Single substitutions in a nanobody against acetolactate synthase

Target, acetolactate synthase from Donghicola (possibly one domain of it): MSVVRISVFVALFGAATTAAGQEGAPTVPSGLDLSLQEVILENLPDGKVQARYRYLAPDLADAGYDRVAGDFPALCDQYALPELTGQGHDVAHIILSMSDRPVVFGDSDPEAVQFFEAFSVTDATCVWEAF

Starting nanobody: QVQLVESGGGSAQPGGSLRLSCAVSGSIDRILMLGWFRQAPGKQRELVARIFRDDNPPNYADSVKGRFTISRDNGWNTVYLQSNSLKPEDSAVYYCNVFTRDDDGYGLDEYWGQGTQVTVSS

Computed backbone of the complex, before any changes:
């Protein structure tokens, strides 16, 4: 006689990654206060994605690009790529941006200070590339 | 600086075609990629197609693959979106988007055009 046991698996499995698991407050080398405004996924052929991680940094204009340049690879490797991979995405490219004020995606704001950087993903690592 | 001017929008019947153009001027030798995006009322702006400066094949959104073709002239002065087999769902404002390498070496600059309306009757 075979006895089939049905084990109730209690998975404390949040959609924490979908709720911006980083809460928009990453720790970066410059120490600048950042928060995540939004993530935009762009579907590519063969199941790949490109992602945009759009950060707000109210003090960005005073900080300047030179202070924050090293934050971009840290954001990519420590926050964006792990989150995307954890969601099951096959990531081809990550575009990171910082803005000193909210800018609606697709809008231009000549008063905003914004910096952008782009990365390709190779061997589960962000590579700082100009494409 | 790069300047973008879209044209070629207009009205079409379902199954019709339009050819969108993005005229590019300024520091065009620094262009790394150009994308066509679209935005319908009340919706998020979405990627339609992207072409790269290198030999990578163009990317297309799944919703337009096989119907739309992105292309460029040799000098990157004009980038095209040939939009065939149009559907009412393709109705949107279409925007040209460009990334260029910044003069300081590591940064990118992003540029948007003003948009051109495409309307496909329902």
């Amino acid at each position: 006689m075979s006895v089939v046991r049905i084990s109730v698996f209690v998975a404390l499995f949040g959609a924490a990654t979908t709720a911006a698991g980083q809460e928009g407050a990453p720790t970066v080398p410059s120490g600048l206060d950042l928060s995540l405004q939004e993530v935009i996924l762009e579907n590519l052929p063969d199941g790949k994605v490109q992602a945009r991680y759009r950060y707000l940094a109210p003090d960005l204009a005073d900080a300047g690009y030179d202070r924050v340049a090293g934050d971009f690879p840290a954001l990519c490797d420590q926050y964006a790529l792990p989150e995307l991979t954890g969601q099951g995405h096959d990531v081809a490219h990550i575009i990171l941006s910082m803005s000193d004020r909210p800018v609606v995606f697709g809008d231009s704001d000549p008063e905003a200070v914004q910096f952008f950087e782009a990365f390709s993903v190779t061997d589960a690592t962000c590579v700082w590339e100009a494409f | 600086q790069v300047q973008l001017v879209e044209s070629g929008g207009g009205s079409a019947q379902p199954g019709g075609s339009l050819r969108l153009s993005c005229a590019v001027s300024g520091s065009i030798d620094r262009i790394l990629m150009l994308g066509w995006f679209r935005q319908a009322p009340g919706k998020q702006r979405e990627l339609v197609a992207r072409i790269f400066r290198d030999d990578n094949p163009p990317n297309y959104a799944d919703s337009v693959k096989g119907r739309f073709t992105i292309s460029r002239d040799n000098g990157w002065n004009t980038v095209y979106l040939q939009s065939n087999s149009l559907k009412p769902e393709d109705s949107a404002v279409y925007y040209c988007n460009v990334f260029t390498r910044d003069d300081d070496g590591y940064g990118l600059d992003e540029y948007w055009g003003q948009g051109t309306q495409v309307t496909v009757s329902s």

The site centered on target strands carrying Glu42, Arg52, Ile95 and the stretch from Gln114 to Ala118, together with helical Tyr65 and loop residues Phe105, Gly106 and Phe131. The nanobody's CDR3 loop lay along target Phe116, CDR2 met Glu42, CDR1 reached Phe131, and the framework covered Phe105 and Gly106. Numbering is sequential along each chain, not by an antibody scheme.

All structures and binding effects here were computed, not measured. Each step made one substitution in the best design so far, the current lead.

1. Phe99→Tyr added a hydroxyl to a CDR3 ring that rested against target Arg52, Ile95 and Phe116. With this substitution, the binder's predicted hold on the target loosened, and the starting design remained the lead. Tyrosine kept the Ile95 and Phe116 contacts but exchanged packing on Arg52 for a hydrogen bond, while binder Tyr106 gained a backbone hydrogen bond to target Tyr65. These bonds may not have repaid the cost of burying a polar group.

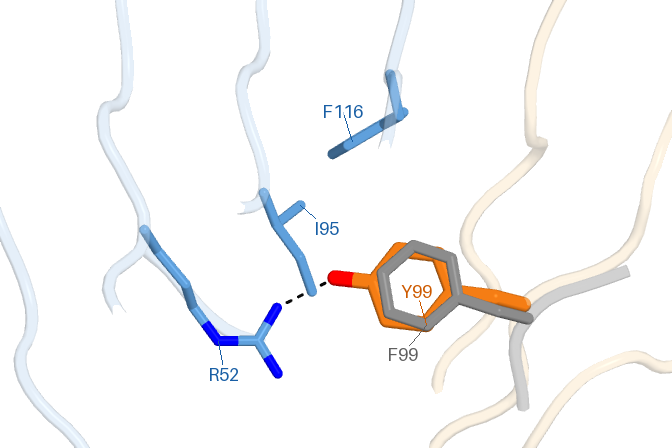
Phe99→Tyr beside target Arg52, Ile95 and Phe116, with the old side chain gray, the new one orange and target residues blue. In every panel, a dashed line is a polar contact in that particular model; the text follows the consensus of the predictions, so the two can differ.

2. Asp109→Glu lengthened an acidic CDR3 residue that had no lasting contact with the target. Once it was made, the binder was expected to grip more tightly than the current lead, and the substitution was kept. Glutamate only grazed target Phe116. Its extra reach may have helped, but so faint a contact explains little.

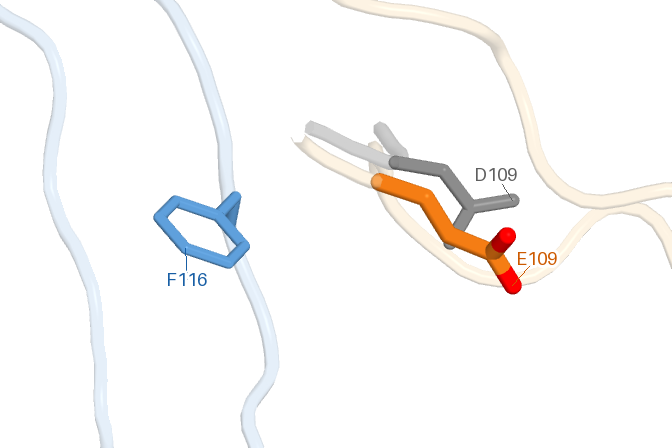
Asp109→Glu beside target Phe116.

3. Gly107→Phe placed an aromatic ring in CDR3 where glycine had brushed target Tyr65, Phe116 and Glu117. This variant was predicted to be a stronger binder and became the current lead. The ring packed against target Tyr65 and Phe115, probably covering aromatic surface that glycine could not reach. Elsewhere, binder Phe52 gained contact with target His93, and binder Arg101 with target Phe131.

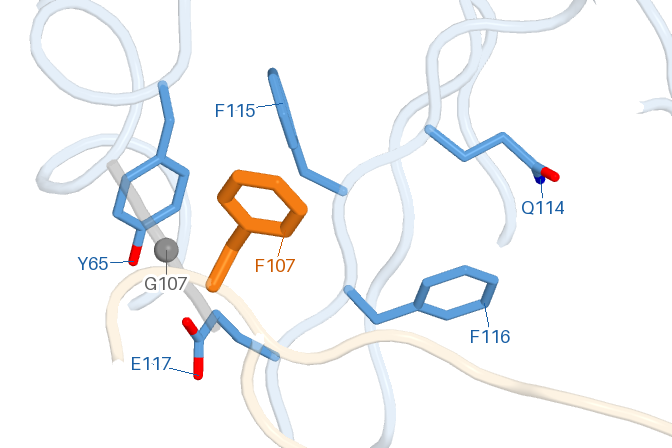
Gly107→Phe with target Tyr65 and Gln114 through Glu117.

4. Arg101→Ile replaced a CDR3 residue that formed a salt bridge with target Glu117, hydrogen-bonded to the Glu129 backbone and leaned on Phe131. The computed effect on binding was strongly unfavorable, so arginine stayed. The variant could not be placed reliably on the target, leaving its contacts unknown. A short, uncharged side chain can supply neither polar interaction, which likely contributed.

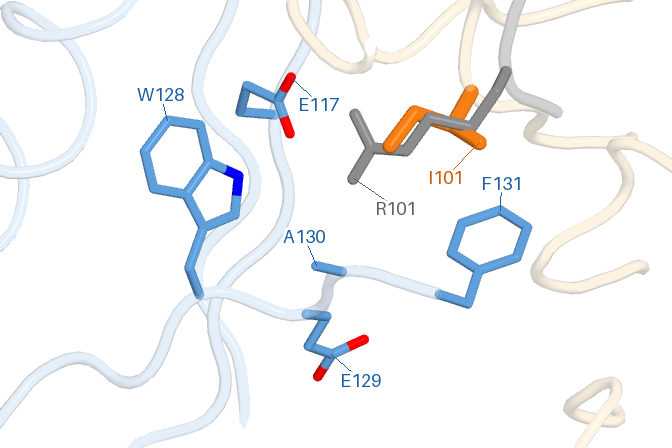
Arg101→Ile laid onto the earlier design's pose, with target Glu117 and Trp128 through Phe131.

5. Glu109→Tyr exchanged the CDR3 acid that grazed target Phe116 for a neutral ring. The modelled hold weakened, and glutamate was retained. Tyrosine found no steady partner, binder Leu32 and Arg101 lost their packing on target Phe131, and binder Leu108 lost its backbone hydrogen bond with target Phe116. Position 109 may therefore act indirectly, by influencing how the loop sits.

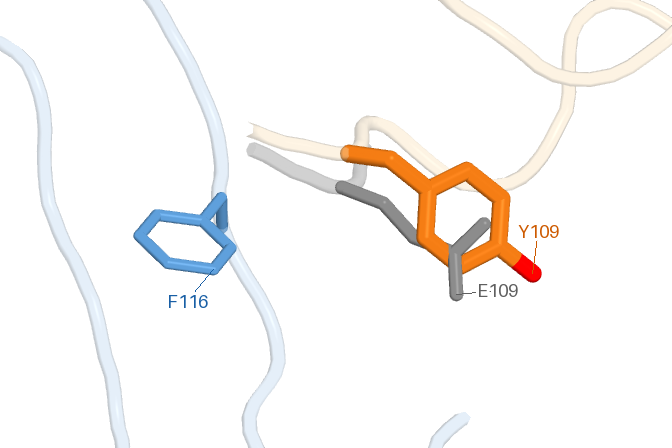
Glu109→Tyr beside target Phe116.

6. Phe107→Val put a small branched side chain in place of the CDR3 ring lying against target Tyr65 and Phe115. The binder was then expected to grip more loosely than the current lead, which stood. Valine touched both residues but presumably covered less of them, and binder Arg101 lost contact with target Phe131.

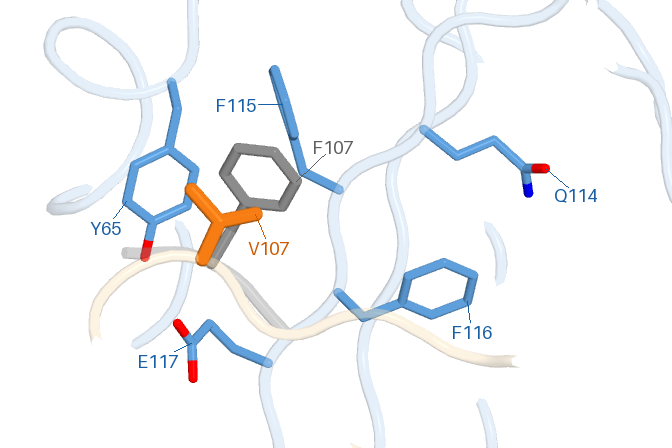
Phe107→Val with target Tyr65 and Gln114 through Glu117.

7. Phe99→Leu made the CDR3 side chain facing target Arg52, Ile95 and Phe116 aliphatic. This variant was predicted to be a far weaker binder and was set aside. Leucine kept only a glancing contact with Ile95, and binder Arg101 again left target Phe131. Together with step 1, this suggested that the spot needed both the reach of a ring and a nonpolar tip.

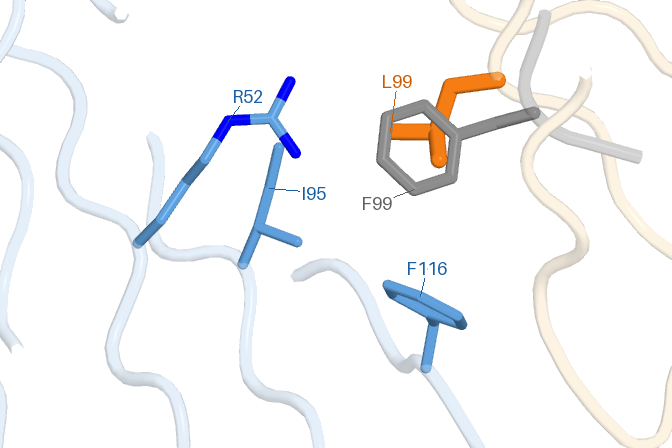
Phe99→Leu among target Arg52, Ile95 and Phe116.

8. Tyr106→Ser shortened a CDR3 residue that lay against target Tyr65. The predicted effect on binding was favorable, and serine was carried forward. It still contacted Tyr65, although binder Phe52 loosened its contact with target His93. The tyrosine ring was apparently dispensable and may have constrained the loop beside Phe107, but the contacts alone did not explain the gain.

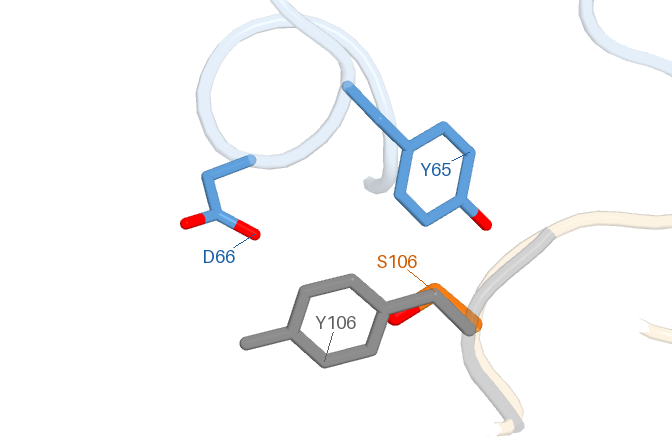
Tyr106→Ser beside target Tyr65 and Asp66.

9. Phe107→Leu swapped the CDR3 ring on target Tyr65 and Phe115 for a bulky aliphatic group. With it, the predicted hold loosened greatly, so phenylalanine stayed. Leucine met the same two residues, but binder Ser106 lost contact with Tyr65, and the backbone hydrogen bond between binder Leu108 and target Phe116 disappeared. The flat ring may have helped seat its neighbors as well as itself.

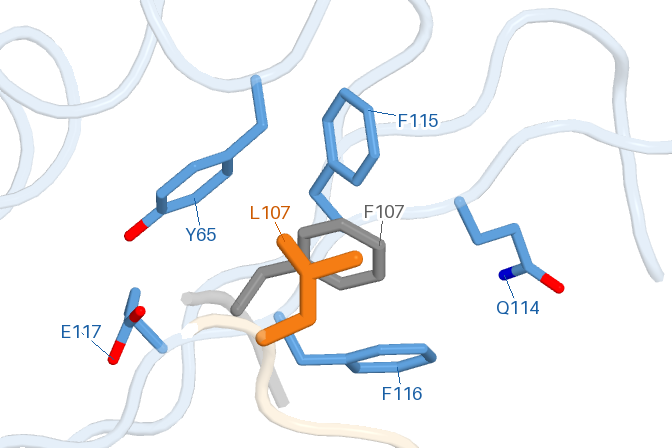
Phe107→Leu with target Tyr65 and Gln114 through Glu117.

10. Phe52→Thr introduced a small polar residue in CDR2, where the ring had only skimmed target His93. Afterward the binder was expected to grip less tightly than the current lead, and the substitution was dropped. Threonine contacted target Phe131, and binder Arg50 no longer lay near the like charge of target Arg52. However, binder Lys65 and Leu108 lost their packing on target Pro45 and Ala118, respectively, suggesting a shift that cost more than it gained.

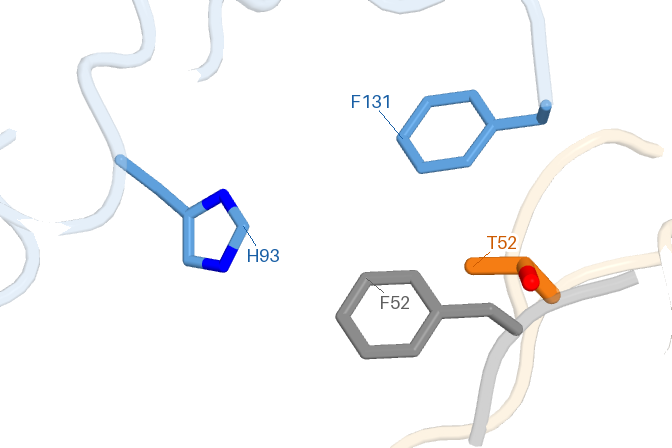
Phe52→Thr with target His93 and Phe131.

11. Phe107→Gly removed the CDR3 side chain touching target Tyr65 and Phe115, restoring the starting residue next to Ser106. The variant was computed to be a much weaker binder, and the current lead was unchanged. Glycine made only faint contacts with target Tyr65, Phe116 and Glu117. Lost aromatic packing, perhaps with added loop flexibility, was the likely cause.

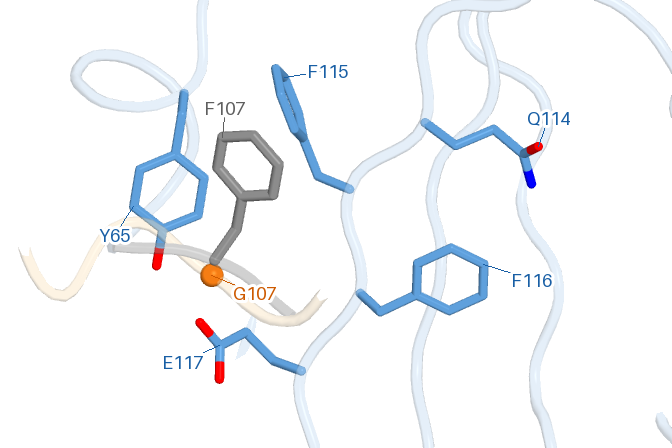
Phe107→Gly with target Tyr65 and Gln114 through Glu117.

12. Leu32→Asn put an amide at the CDR1 position resting on target Phe131. The predicted effect on binding was about neutral, and leucine stayed. Asparagine preserved the contact, suggesting that it did not require a hydrophobic side chain. Binder Asp54 came near the like charge of target Glu129 and binder Leu108 left target Ala118, with no evident net cost.

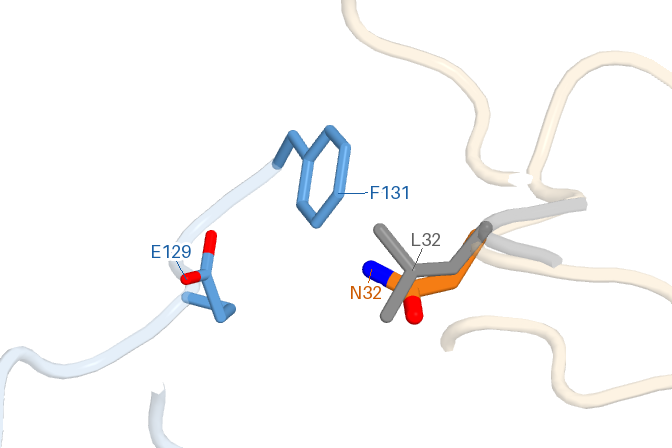
Leu32→Asn beside target Glu129 and Phe131.

13. Arg50→Trp replaced a CDR2 residue that made a salt bridge with target Glu42 and a hydrogen bond with Gln50, while lying near positively charged Arg52. The binder's modelled hold slackened, so arginine was retained. Tryptophan scarcely reached Gln50, and binder Asn59 and Lys65 lost contact with target Leu44 and Pro45, respectively. Arginine's polar bonds apparently outweighed any repulsion from target Arg52.

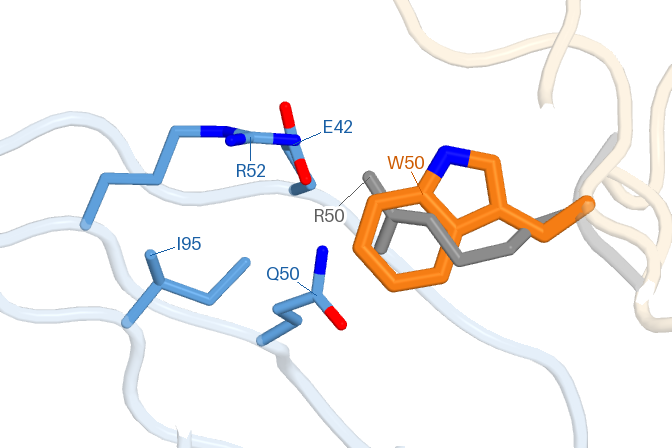
Arg50→Trp among target Glu42, Gln50, Arg52 and Ile95.

14. Leu32→Met gave the CDR1 residue on target Phe131 a longer, more flexible side chain. The binder was expected to grip about as tightly as the current lead, which was kept. Methionine left Phe131 and just brushed target Ala130, implying that packing at this position contributed little.

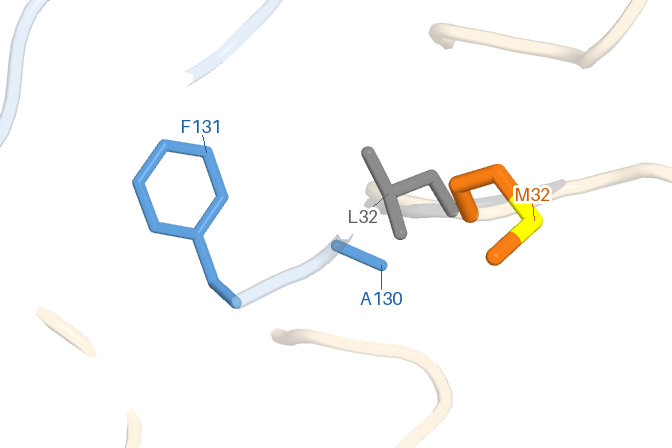
Leu32→Met beside target Ala130 and Phe131.

15. Leu108→Tyr enlarged a CDR3 residue that shared a backbone hydrogen bond with target Phe116 and lay across Phe116, Glu117 and Ala118. The variant was predicted to be a far weaker binder and was not kept. Yet all those contacts persisted, binder Phe99 gained contact with target Ala118, and binder Ser106 gained a backbone hydrogen bond to target Tyr65. The contacts did not explain the loss, though strain from the larger side chain was possible.

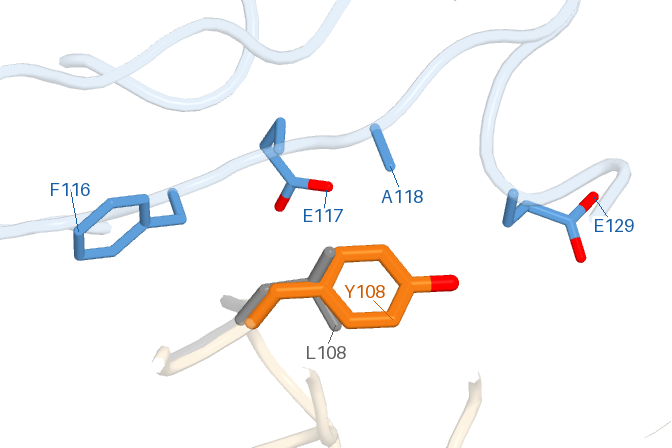
Leu108→Tyr with target Phe116, Glu117, Ala118 and Glu129.

16. Ser106→Met lengthened the CDR3 residue touching target Tyr65. Its computed effect on binding was essentially null, and serine remained. Methionine kept the same contact. The gain in step 8 therefore seemed to owe more to removing tyrosine than to serine's small size or hydroxyl.

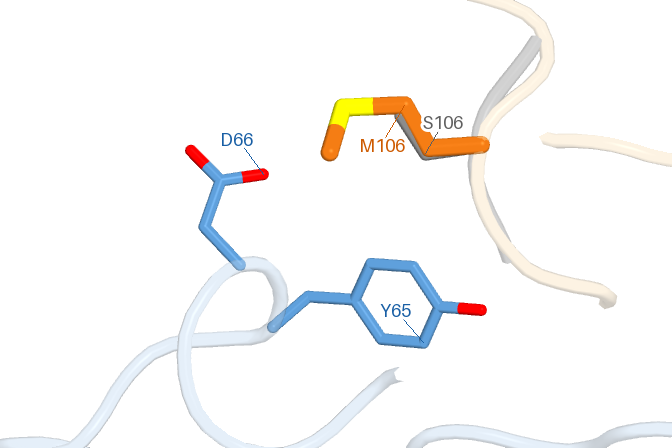
Ser106→Met beside target Tyr65 and Asp66.

The best design carried Tyr106→Ser, Gly107→Phe and Asp109→Glu, all in CDR3. It was predicted to bind far better than the starting nanobody, and its interface was modelled with confidence.

Final nanobody: QVQLVESGGGSAQPGGSLRLSCAVSGSIDRILMLGWFRQAPGKQRELVARIFRDDNPPNYADSVKGRFTISRDNGWNTVYLQSNSLKPEDSAVYYCNVFTRDDDGSFLEEYWGQGTQVTVSS

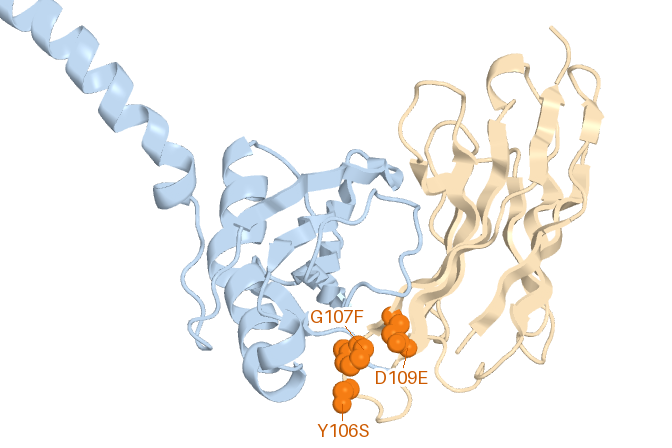
The whole final complex, with the target pale blue, the binder pale orange and side chains that differ from the start as orange spheres.

The predictions favored a CDR3 with phenylalanine at 99, against target Arg52, Ile95 and Phe116, and at 107, against target Tyr65 and Phe115. They also favored leucine at 108, its backbone paired with target Phe116, and arginines at 50 and 101, opposite target Glu42 and Glu117. Glutamate was the best residue tried at binder position 109 despite little direct contact. Serine or methionine suited 106, while 32 accepted leucine, asparagine or methionine.

The salt bridge from binder Glu110 to target Arg52 appeared in both the starting and final designs, as did the packing of framework Phe37, Arg45 and Trp112 around target Phe105, but neither was tested. The predictions argued against aliphatic residues at binder positions 99 and 107, glycine at 107, tyrosine at 99, 106, 108 or 109, threonine at 52, and trading either salt-bridging arginine for the hydrophobic residue tried in its place.